User: Here are a tick lipocalin and a 65-residue minibinder designed against it.

Target: MQTFPSMKFSLIVVYAVLFAWTTNALRGPSKLQRETPDTFKVFDGFEHAIAITDIDNDSILDCLSAYRTAYDPEAHTATYVWSLASPDGNKSRQHASLHFKAGDTPDTVKFTVGSDDTVEVARFRFTDYKTCAVVELPHFGDQCTLWVNDGVQDHIPEKCLDQFADICGNGVSHYDAEMCMDVE

Starting design: NYPEFSLNSGGYHMSLLEFFRLVKEFKELIKRGVPASELRERLDRMQVPEAAKAVVRRIIAKSEQ

Computed backbone of the complex, before any changes:
Amino acid sequence: MQTFPSMKFSLIVVYAVLFAWTTNALRGPSKLQRETPDTFKVFDGFEHAIAITDIDNDSILDCLSAYRTAYDPEAHTATYVWSLASPDGNKSRQHASLHFKAGDTPDTVKFTVGSDDTVEVARFRFTDYKTCAVVELPHFGDQCTLWVNDGVQDHIPEKCLDQFADICGNGVSHYDAEMCMDVE
Amino acid sequence: NYPEFSLNSGGYHMSLLEFFRLVKEFKELIKRGVPASELRERLDRMQVPEAAKAVVRRIIAKSEQ
Repeated sequence: MQTFPSMKFSLIVVYAVLFAWTTNALRGPSKLQRETPDTFKVFDGFEHAIAITDIDNDSILDCLSAYRTAYDPEAHTATYVWSLASPDGNKSRQHASLHFKAGDTPDTVKFTVGSDDTVEVARFRFTDYKTCAVVELPHFGDQCTLWVNDGVQDHIPEKCLDQFADICGNGVSHYDAEMCMDVE
Repeated sequence: NYPEFSLNSGGYHMSLLEFFRLVKEFKELIKRGVPASELRERLDRMQVPEAAKAVVRRIIAKSEQ
């Protein structure tokens, strides 16, 4: 009546715990770990980026992409031109020039828009420096956005989607390139 | 190059910066619990383009779901 029934019971408990963990992973991500991004290392790798929005968020920018038109990594300056569908339903794209310089920390940048001298701040929350970045714009429409490198929108790495959901609190993002084809 | 982003209607103009600030202002009011009817009344009185109002109305409506 000693230890052997207890040992067999203990193995069953361990198996059940492992099963519960795999079941939870299939139902949703847990709080994720990430290193602090270096924004200008992101800019090194992202010449043409596409913003991914989900169907449930309050995105005010449809079919948004960004193209790097000037870059000085030693001076820590960059210019991106945003191209987006007009909010008024006009099929013509609207454009905005964003002029970036280093922020107060490596994961922040300061920027201005067009000729307006007002300084805004963006914070990079996650990146793999190759396929995607999650960027917060707390004073710029309170936006939290998944950006992917051009071509990645067709097959977004699961890591990117998981990090986006963890940081921004939103569900899975779906990009529909066909929907944006009518914006010219 | 390209003309900068601009919303224009009814003699009103709005830059991208102004548009994003309008959105942030209303999101903050929603978080503070301002009733949707007061938000719509405030928005209706604002001298901003109708396209901007349409976006903010969508945000107010979604907050009620």

How does the binder sit?

Expert: Its first helix lies across the target's Ile60, Phe140 and Gly141. Its N-terminal loop runs along the target strand bearing His95, and its third helix reaches the target's loops at Asp56 and Asp88. All structures and binding outcomes here are computer predictions, not measurements.

User: What happens with the binder mutations phenylalanine 5 to valine and leucine 16 to arginine?

Expert: Predicted binding is far weaker, with no reliable pose. Originally, Phe5 in the N-terminal loop rests on the target's Leu84, Pro87 and Gln94, and Leu16 in the first helix meets target Phe140. Shrinking one or charging the other could spoil hydrophobic packing.

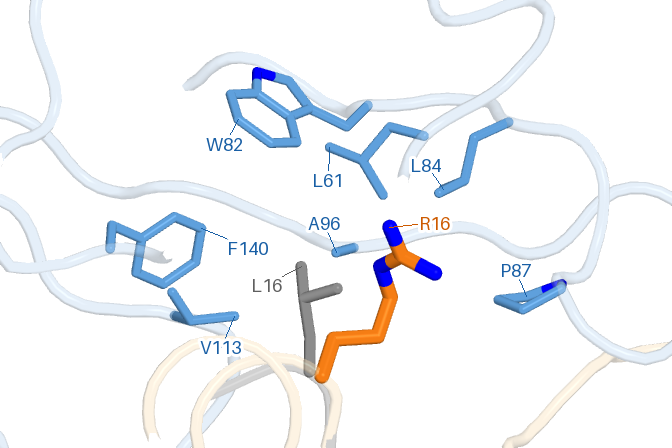
Leucine 16 to arginine, overlaid on the earlier pose near target Trp82 and Phe140, with the old side chain gray, the new orange and target residues blue. Only one of the repeated predictions is pictured each time, with dashes for its possible hydrogen bonds; the text counts only contacts that most of the models share.

User: And lysine 24 to tyrosine?

Expert: The modelled interface improves, making this the best design so far. In the first helix, lysine touches target His139 and hydrogen-bonds to the Pro138 backbone. Tyrosine packs against Pro138, His139 and Gly141 and hydrogen-bonds to His139. Its broad ring probably covers this loop better.

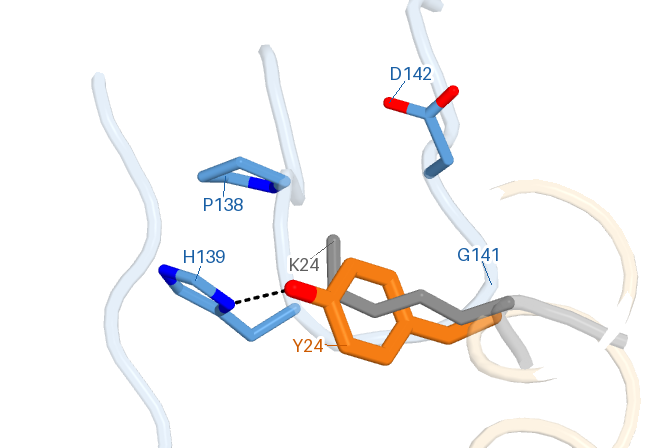
Lysine 24 to tyrosine, beside target Pro138, His139 and Gly141.

User: Building on that, phenylalanine 5 to tyrosine with leucine 16 to alanine?

Expert: The calculation strongly disfavors this mutant and cannot place it confidently. Tyrosine adds a hydroxyl to a ring in largely nonpolar surroundings, while alanine may be too short to reach the target's Ala96 and Phe140 as leucine does.

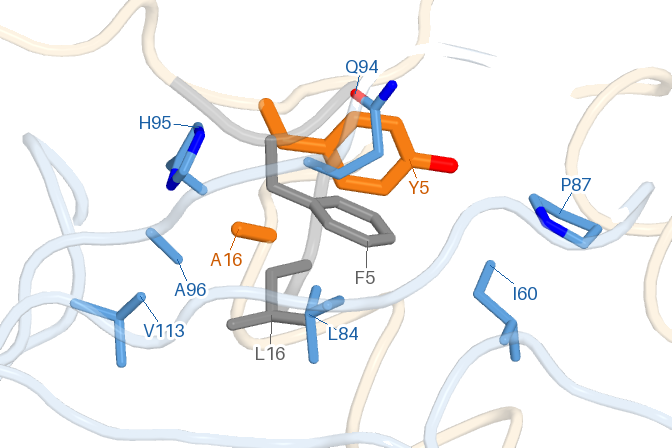
Phenylalanine 5 to tyrosine and leucine 16 to alanine, with target Leu84, Pro87 and Ala96.

User: Tyrosine 24 to lysine, with serine 37 to glutamate?

Expert: Predicted affinity decreases. Lysine still lies along the target loop, but swaps the His139 hydrogen bond for one to the Pro138 backbone. Position 37, in the second helix, makes no lasting target contact either way, so losing the ring is the likelier cause.

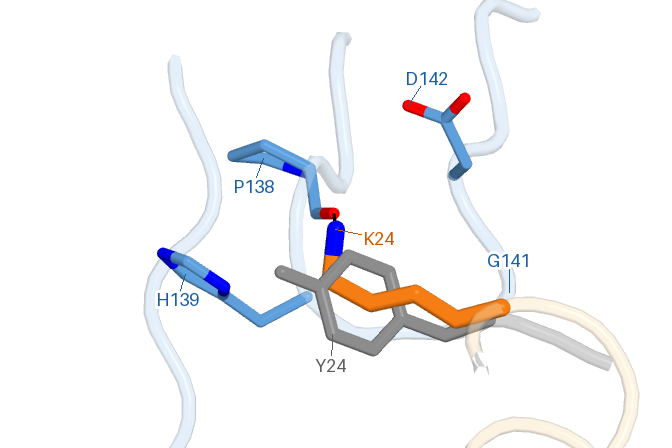
Tyrosine 24 to lysine, beside target Pro138 and His139.

User: Proline 3 to valine?

Expert: Predicted binding is essentially unchanged. Proline, in the N-terminal loop, only grazes target His95. Valine supplies the backbone NH that proline lacks and hydrogen-bonds to His95, but binder Glu4 slips off target Ala96. Proline stays.

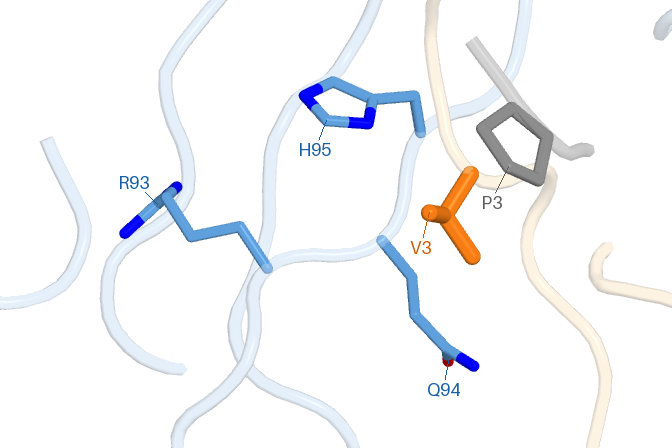
Proline 3 to valine, beside target Gln94 and His95.

User: What about phenylalanine 5 to histidine and lysine 27 to tryptophan?

Expert: This mutant is predicted to bind much worse, and its placement is uncertain. Histidine makes the ring at position 5 more polar. Lys27, in the first helix, forms a salt bridge with target Asp58 and a hydrogen bond to the Gly141 backbone, and tryptophan cannot supply that charge. Either mutation could be responsible.

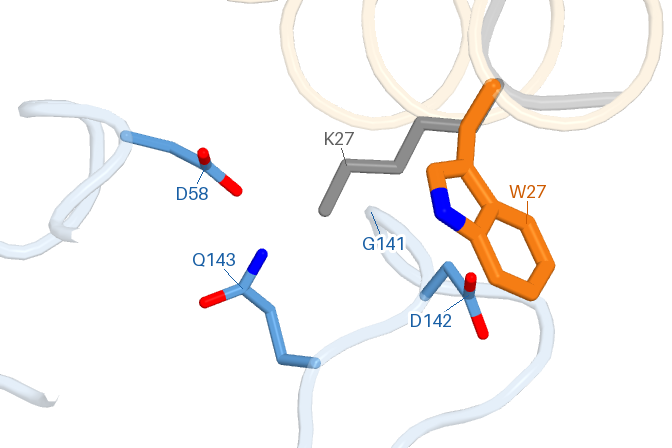
Lysine 27 to tryptophan, overlaid on the earlier pose near target Asp58 and Asp142.

User: Alanine 51 to isoleucine, with isoleucine 59 to methionine?

Expert: The modelled interface deteriorates. Both sit in the third helix. Isoleucine 51 touches target Asp88 as alanine does, offering the carboxylate no polar partner, while methionine 59 loses the contact with target Asp58. Their effects cannot be separated.

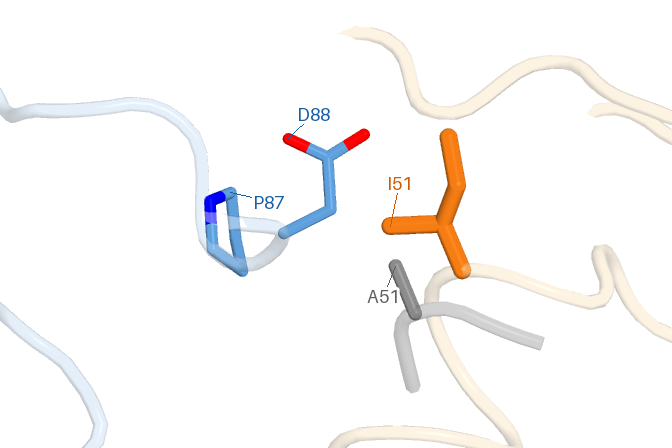
Alanine 51 to isoleucine, near target Pro87 and Asp88.

User: Leucine 7 to arginine?

Expert: Predicted affinity decreases sharply, and no dependable pose emerges. Leu7, in a short binder strand, lies against target Pro87. A long, charged side chain presumably suits that nonpolar ring poorly.

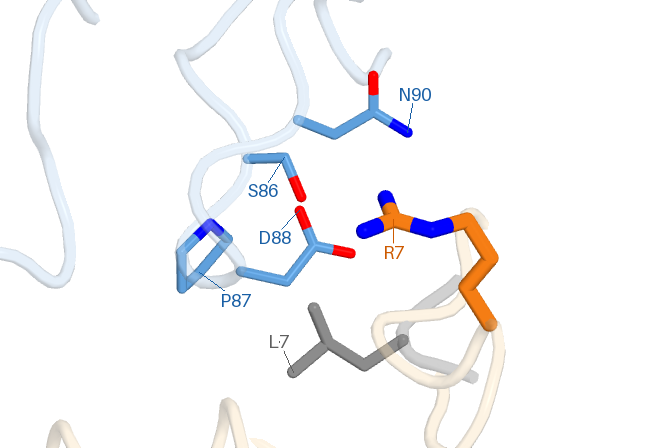
Leucine 7 to arginine, overlaid on the earlier pose near target Pro87 and Asp88.

User: Tyrosine 2 to aspartate?

Expert: The calculation is indifferent, so tyrosine stays. Near the binder's tip, tyrosine leans on target His95, whereas aspartate hardly reaches it. That packing seems dispensable.

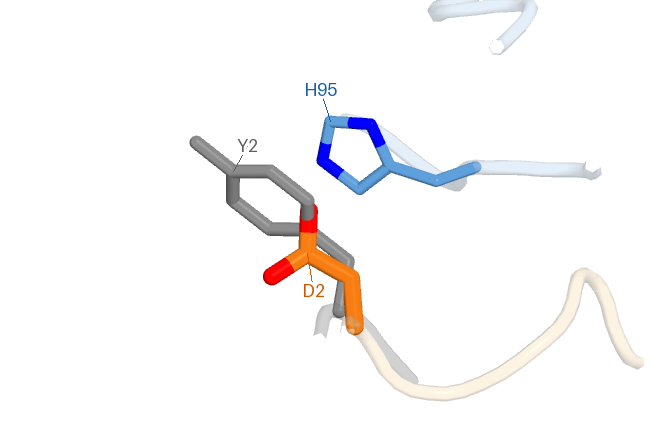
Tyrosine 2 to aspartate, beside target His95.

User: How does tyrosine 24 to arginine fare?

Expert: It is predicted to bind worse than the best design so far. Arginine keeps a hydrogen bond to target His139 but loses the packing on Pro138. With the lysine results, this suggests that the ring's fit matters more than hydrogen bonding alone.

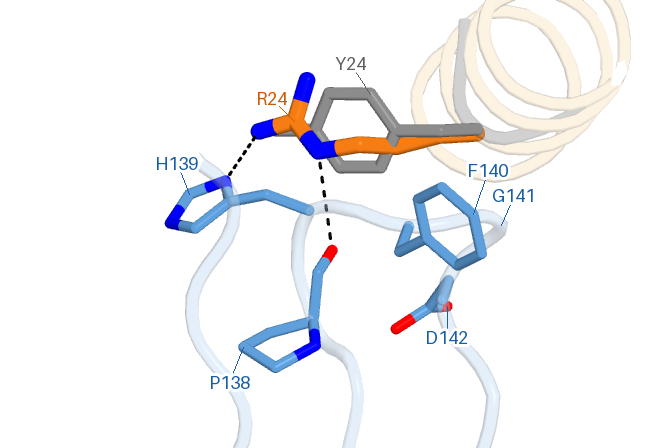
Tyrosine 24 to arginine, beside target Pro138, His139 and Gly141.

User: Valine 55 to tyrosine?

Expert: The calculation disfavors it. Both side chains reach target Ile60 from the third helix, and tyrosine adds hydrogen bonds to the Ser59 and Ile60 backbone. However, binder Tyr24 loses touch with target Gly141, so the extra bulk may shift the fit elsewhere.

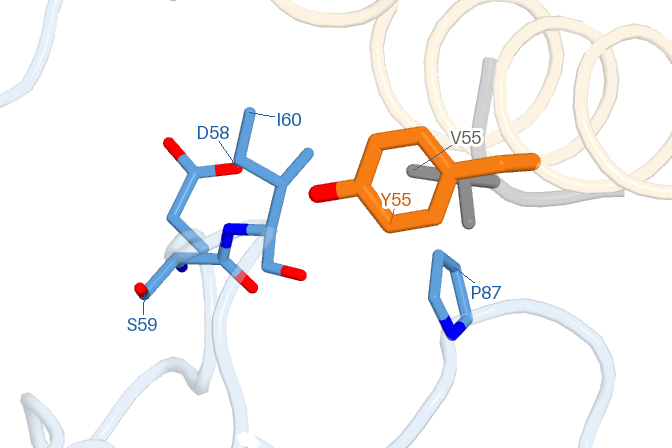
Valine 55 to tyrosine, near target Ser59 and Ile60.

User: Leucine 7 to alanine, with phenylalanine 20 to tyrosine?

Expert: Predicted binding is much weaker, without a trustworthy pose. Alanine trims the side chain that meets target Pro87. Phe20, in the first helix, nestles among the target's Ile60, Leu61, Phe140, Gly141 and Gln143, where an added hydroxyl may not fit. Either could explain it.

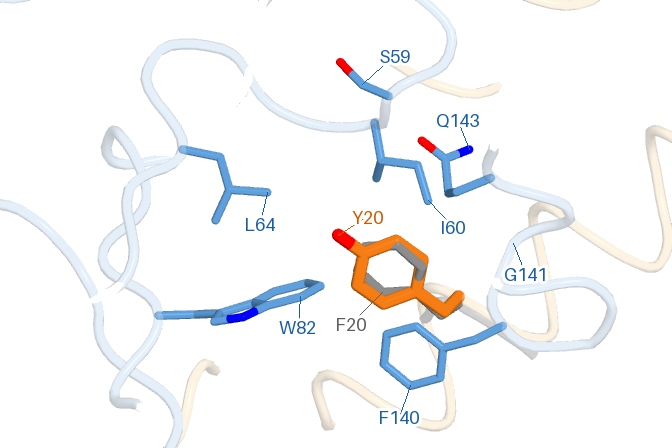
Phenylalanine 20 to tyrosine, among target Ile60, Phe140 and Gln143.

User: Leucine 17 to arginine, with alanine 51 to asparagine?

Expert: Predicted affinity increases greatly, and this becomes the best design so far. In the first helix, Leu17 lies against the target's acidic Asp116 and Glu120. Arginine forms salt bridges with both while still packing on Phe140. Asparagine 51 adds a hydrogen bond to target Asp88. Both mutations give carboxylates polar partners, a plausible reason for the gain, though neither is tested alone.

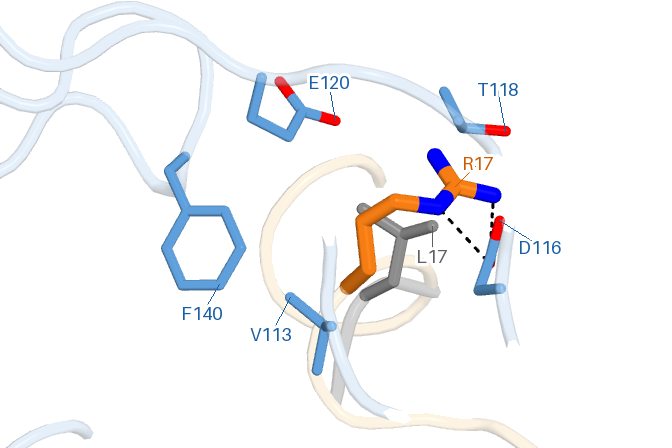
Leucine 17 to arginine, with target Asp116, Glu120 and Phe140.

User: From there, leucine 16 to tyrosine?

Expert: The modelled interface deteriorates badly. Leucine now sits among the target's Trp82, Ala96, Val113 and Phe140. Tyrosine loses Phe140, and binder Glu4 lets go of target Ala96 and Ser97. The pocket seems poorly shaped for a large, polar-tipped ring.

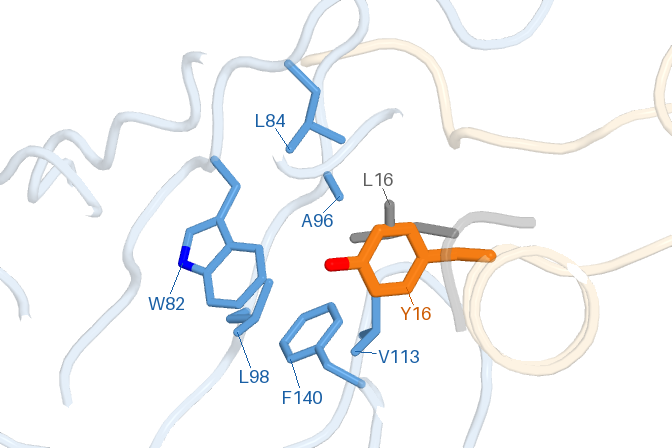
Leucine 16 to tyrosine, among target Trp82, Ala96 and Phe140.

User: Leucine 16 to serine, with tyrosine 24 to phenylalanine?

Expert: The mutant is heavily disfavored by the calculation, and it adopts a different pose. Small, polar serine only skims the target's Ala96 and Val113, while Phe24 leaves the His139 loop for target Leu64, Trp82, Phe140 and Gln143. With both changed, this says little about tyrosine's hydroxyl.

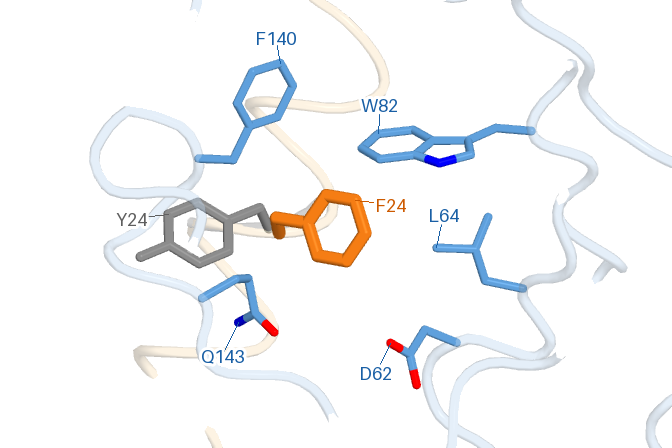
Tyrosine 24 to phenylalanine, with the old binder overlaid on the new pose near target Leu64, Trp82 and Phe140.

User: Serine 15 to asparagine, with phenylalanine 20 to methionine?

Expert: Predicted binding is stronger, so this is now the best design so far. Just before the first helix, serine scarcely meets target Asp116, whereas asparagine hydrogen-bonds to it. Flexible, hydrophobic methionine keeps phenylalanine's contacts, including the backbone hydrogen bond to target Gly141. Either or both may help.

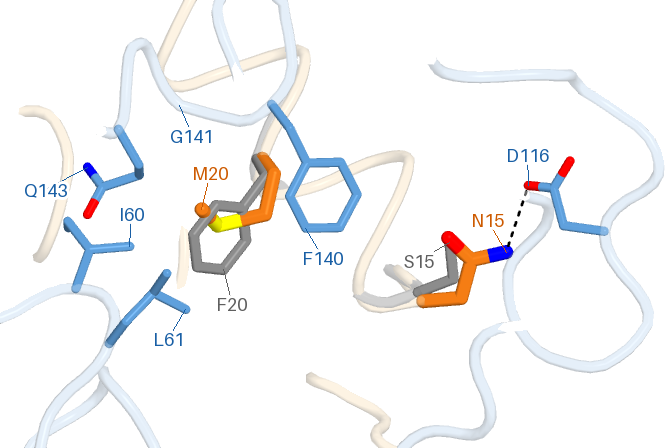
Serine 15 to asparagine and phenylalanine 20 to methionine, with target Asp116, Ile60 and Phe140.

User: Tyrosine 2 to arginine, with serine 6 to alanine?

Expert: Predicted affinity holds about level, and neither mutation is kept. Arginine adds a hydrogen bond to target His95, while binder Glu4 loses one to target Gly114. Loop position 6 bonds to target Gln94 through its backbone, which alanine does too.

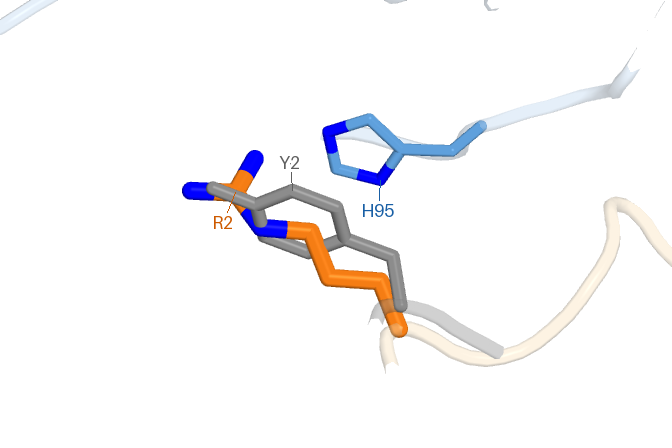
Tyrosine 2 to arginine, beside target His95.

User: Which design is best overall?

Expert: The one with Asn15, Arg17, Met20, Tyr24 and Asn51. It is predicted to bind far better than the start, with a confidently modelled interface.

Final design: NYPEFSLNSGGYHMNLREFMRLVYEFKELIKRGVPASELRERLDRMQVPENAKAVVRRIIAKSEQ

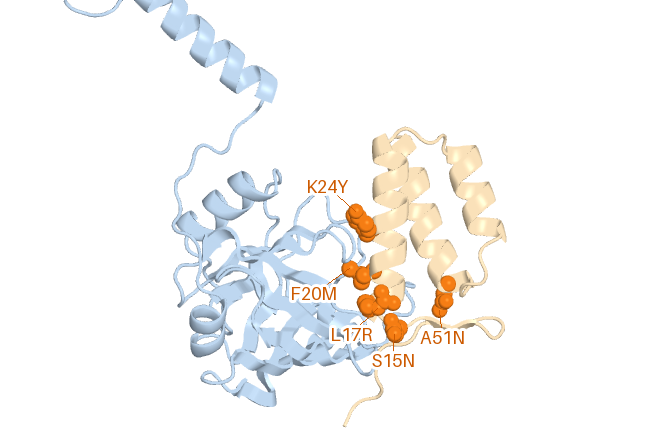
The final complex, with the target pale blue, the binder pale orange and the changed side chains as orange spheres.

User: What does this target want from a binder?

Expert: The predictions favor a hydrophobic center with polar partners for the surrounding acids. The center uses binder Leu16 against target Trp82 and Phe140, methionine or phenylalanine at 20 against Ile60 and Leu61, and Phe5 and Leu7 near Pro87. The target's His139 loop prefers tyrosine at 24 to lysine or arginine.

Around that, the favored design sets Arg17 against target Asp116 and Glu120, Asn15 against Asp116, Asn51 against Asp88 and Lys27 against Asp58. Evidence for these, and for positions 5 and 20, comes only from paired mutations.

The predictions argue against arginine at 7 and tyrosine at 16 or 55, and every mutant replacing Phe5 or Leu16 fares poorly. Positions 2, 3 and 6 tolerate the changes tried. An extra hydrogen bond is not enough by itself, and the calculation seems to favor additions that leave the central packing intact.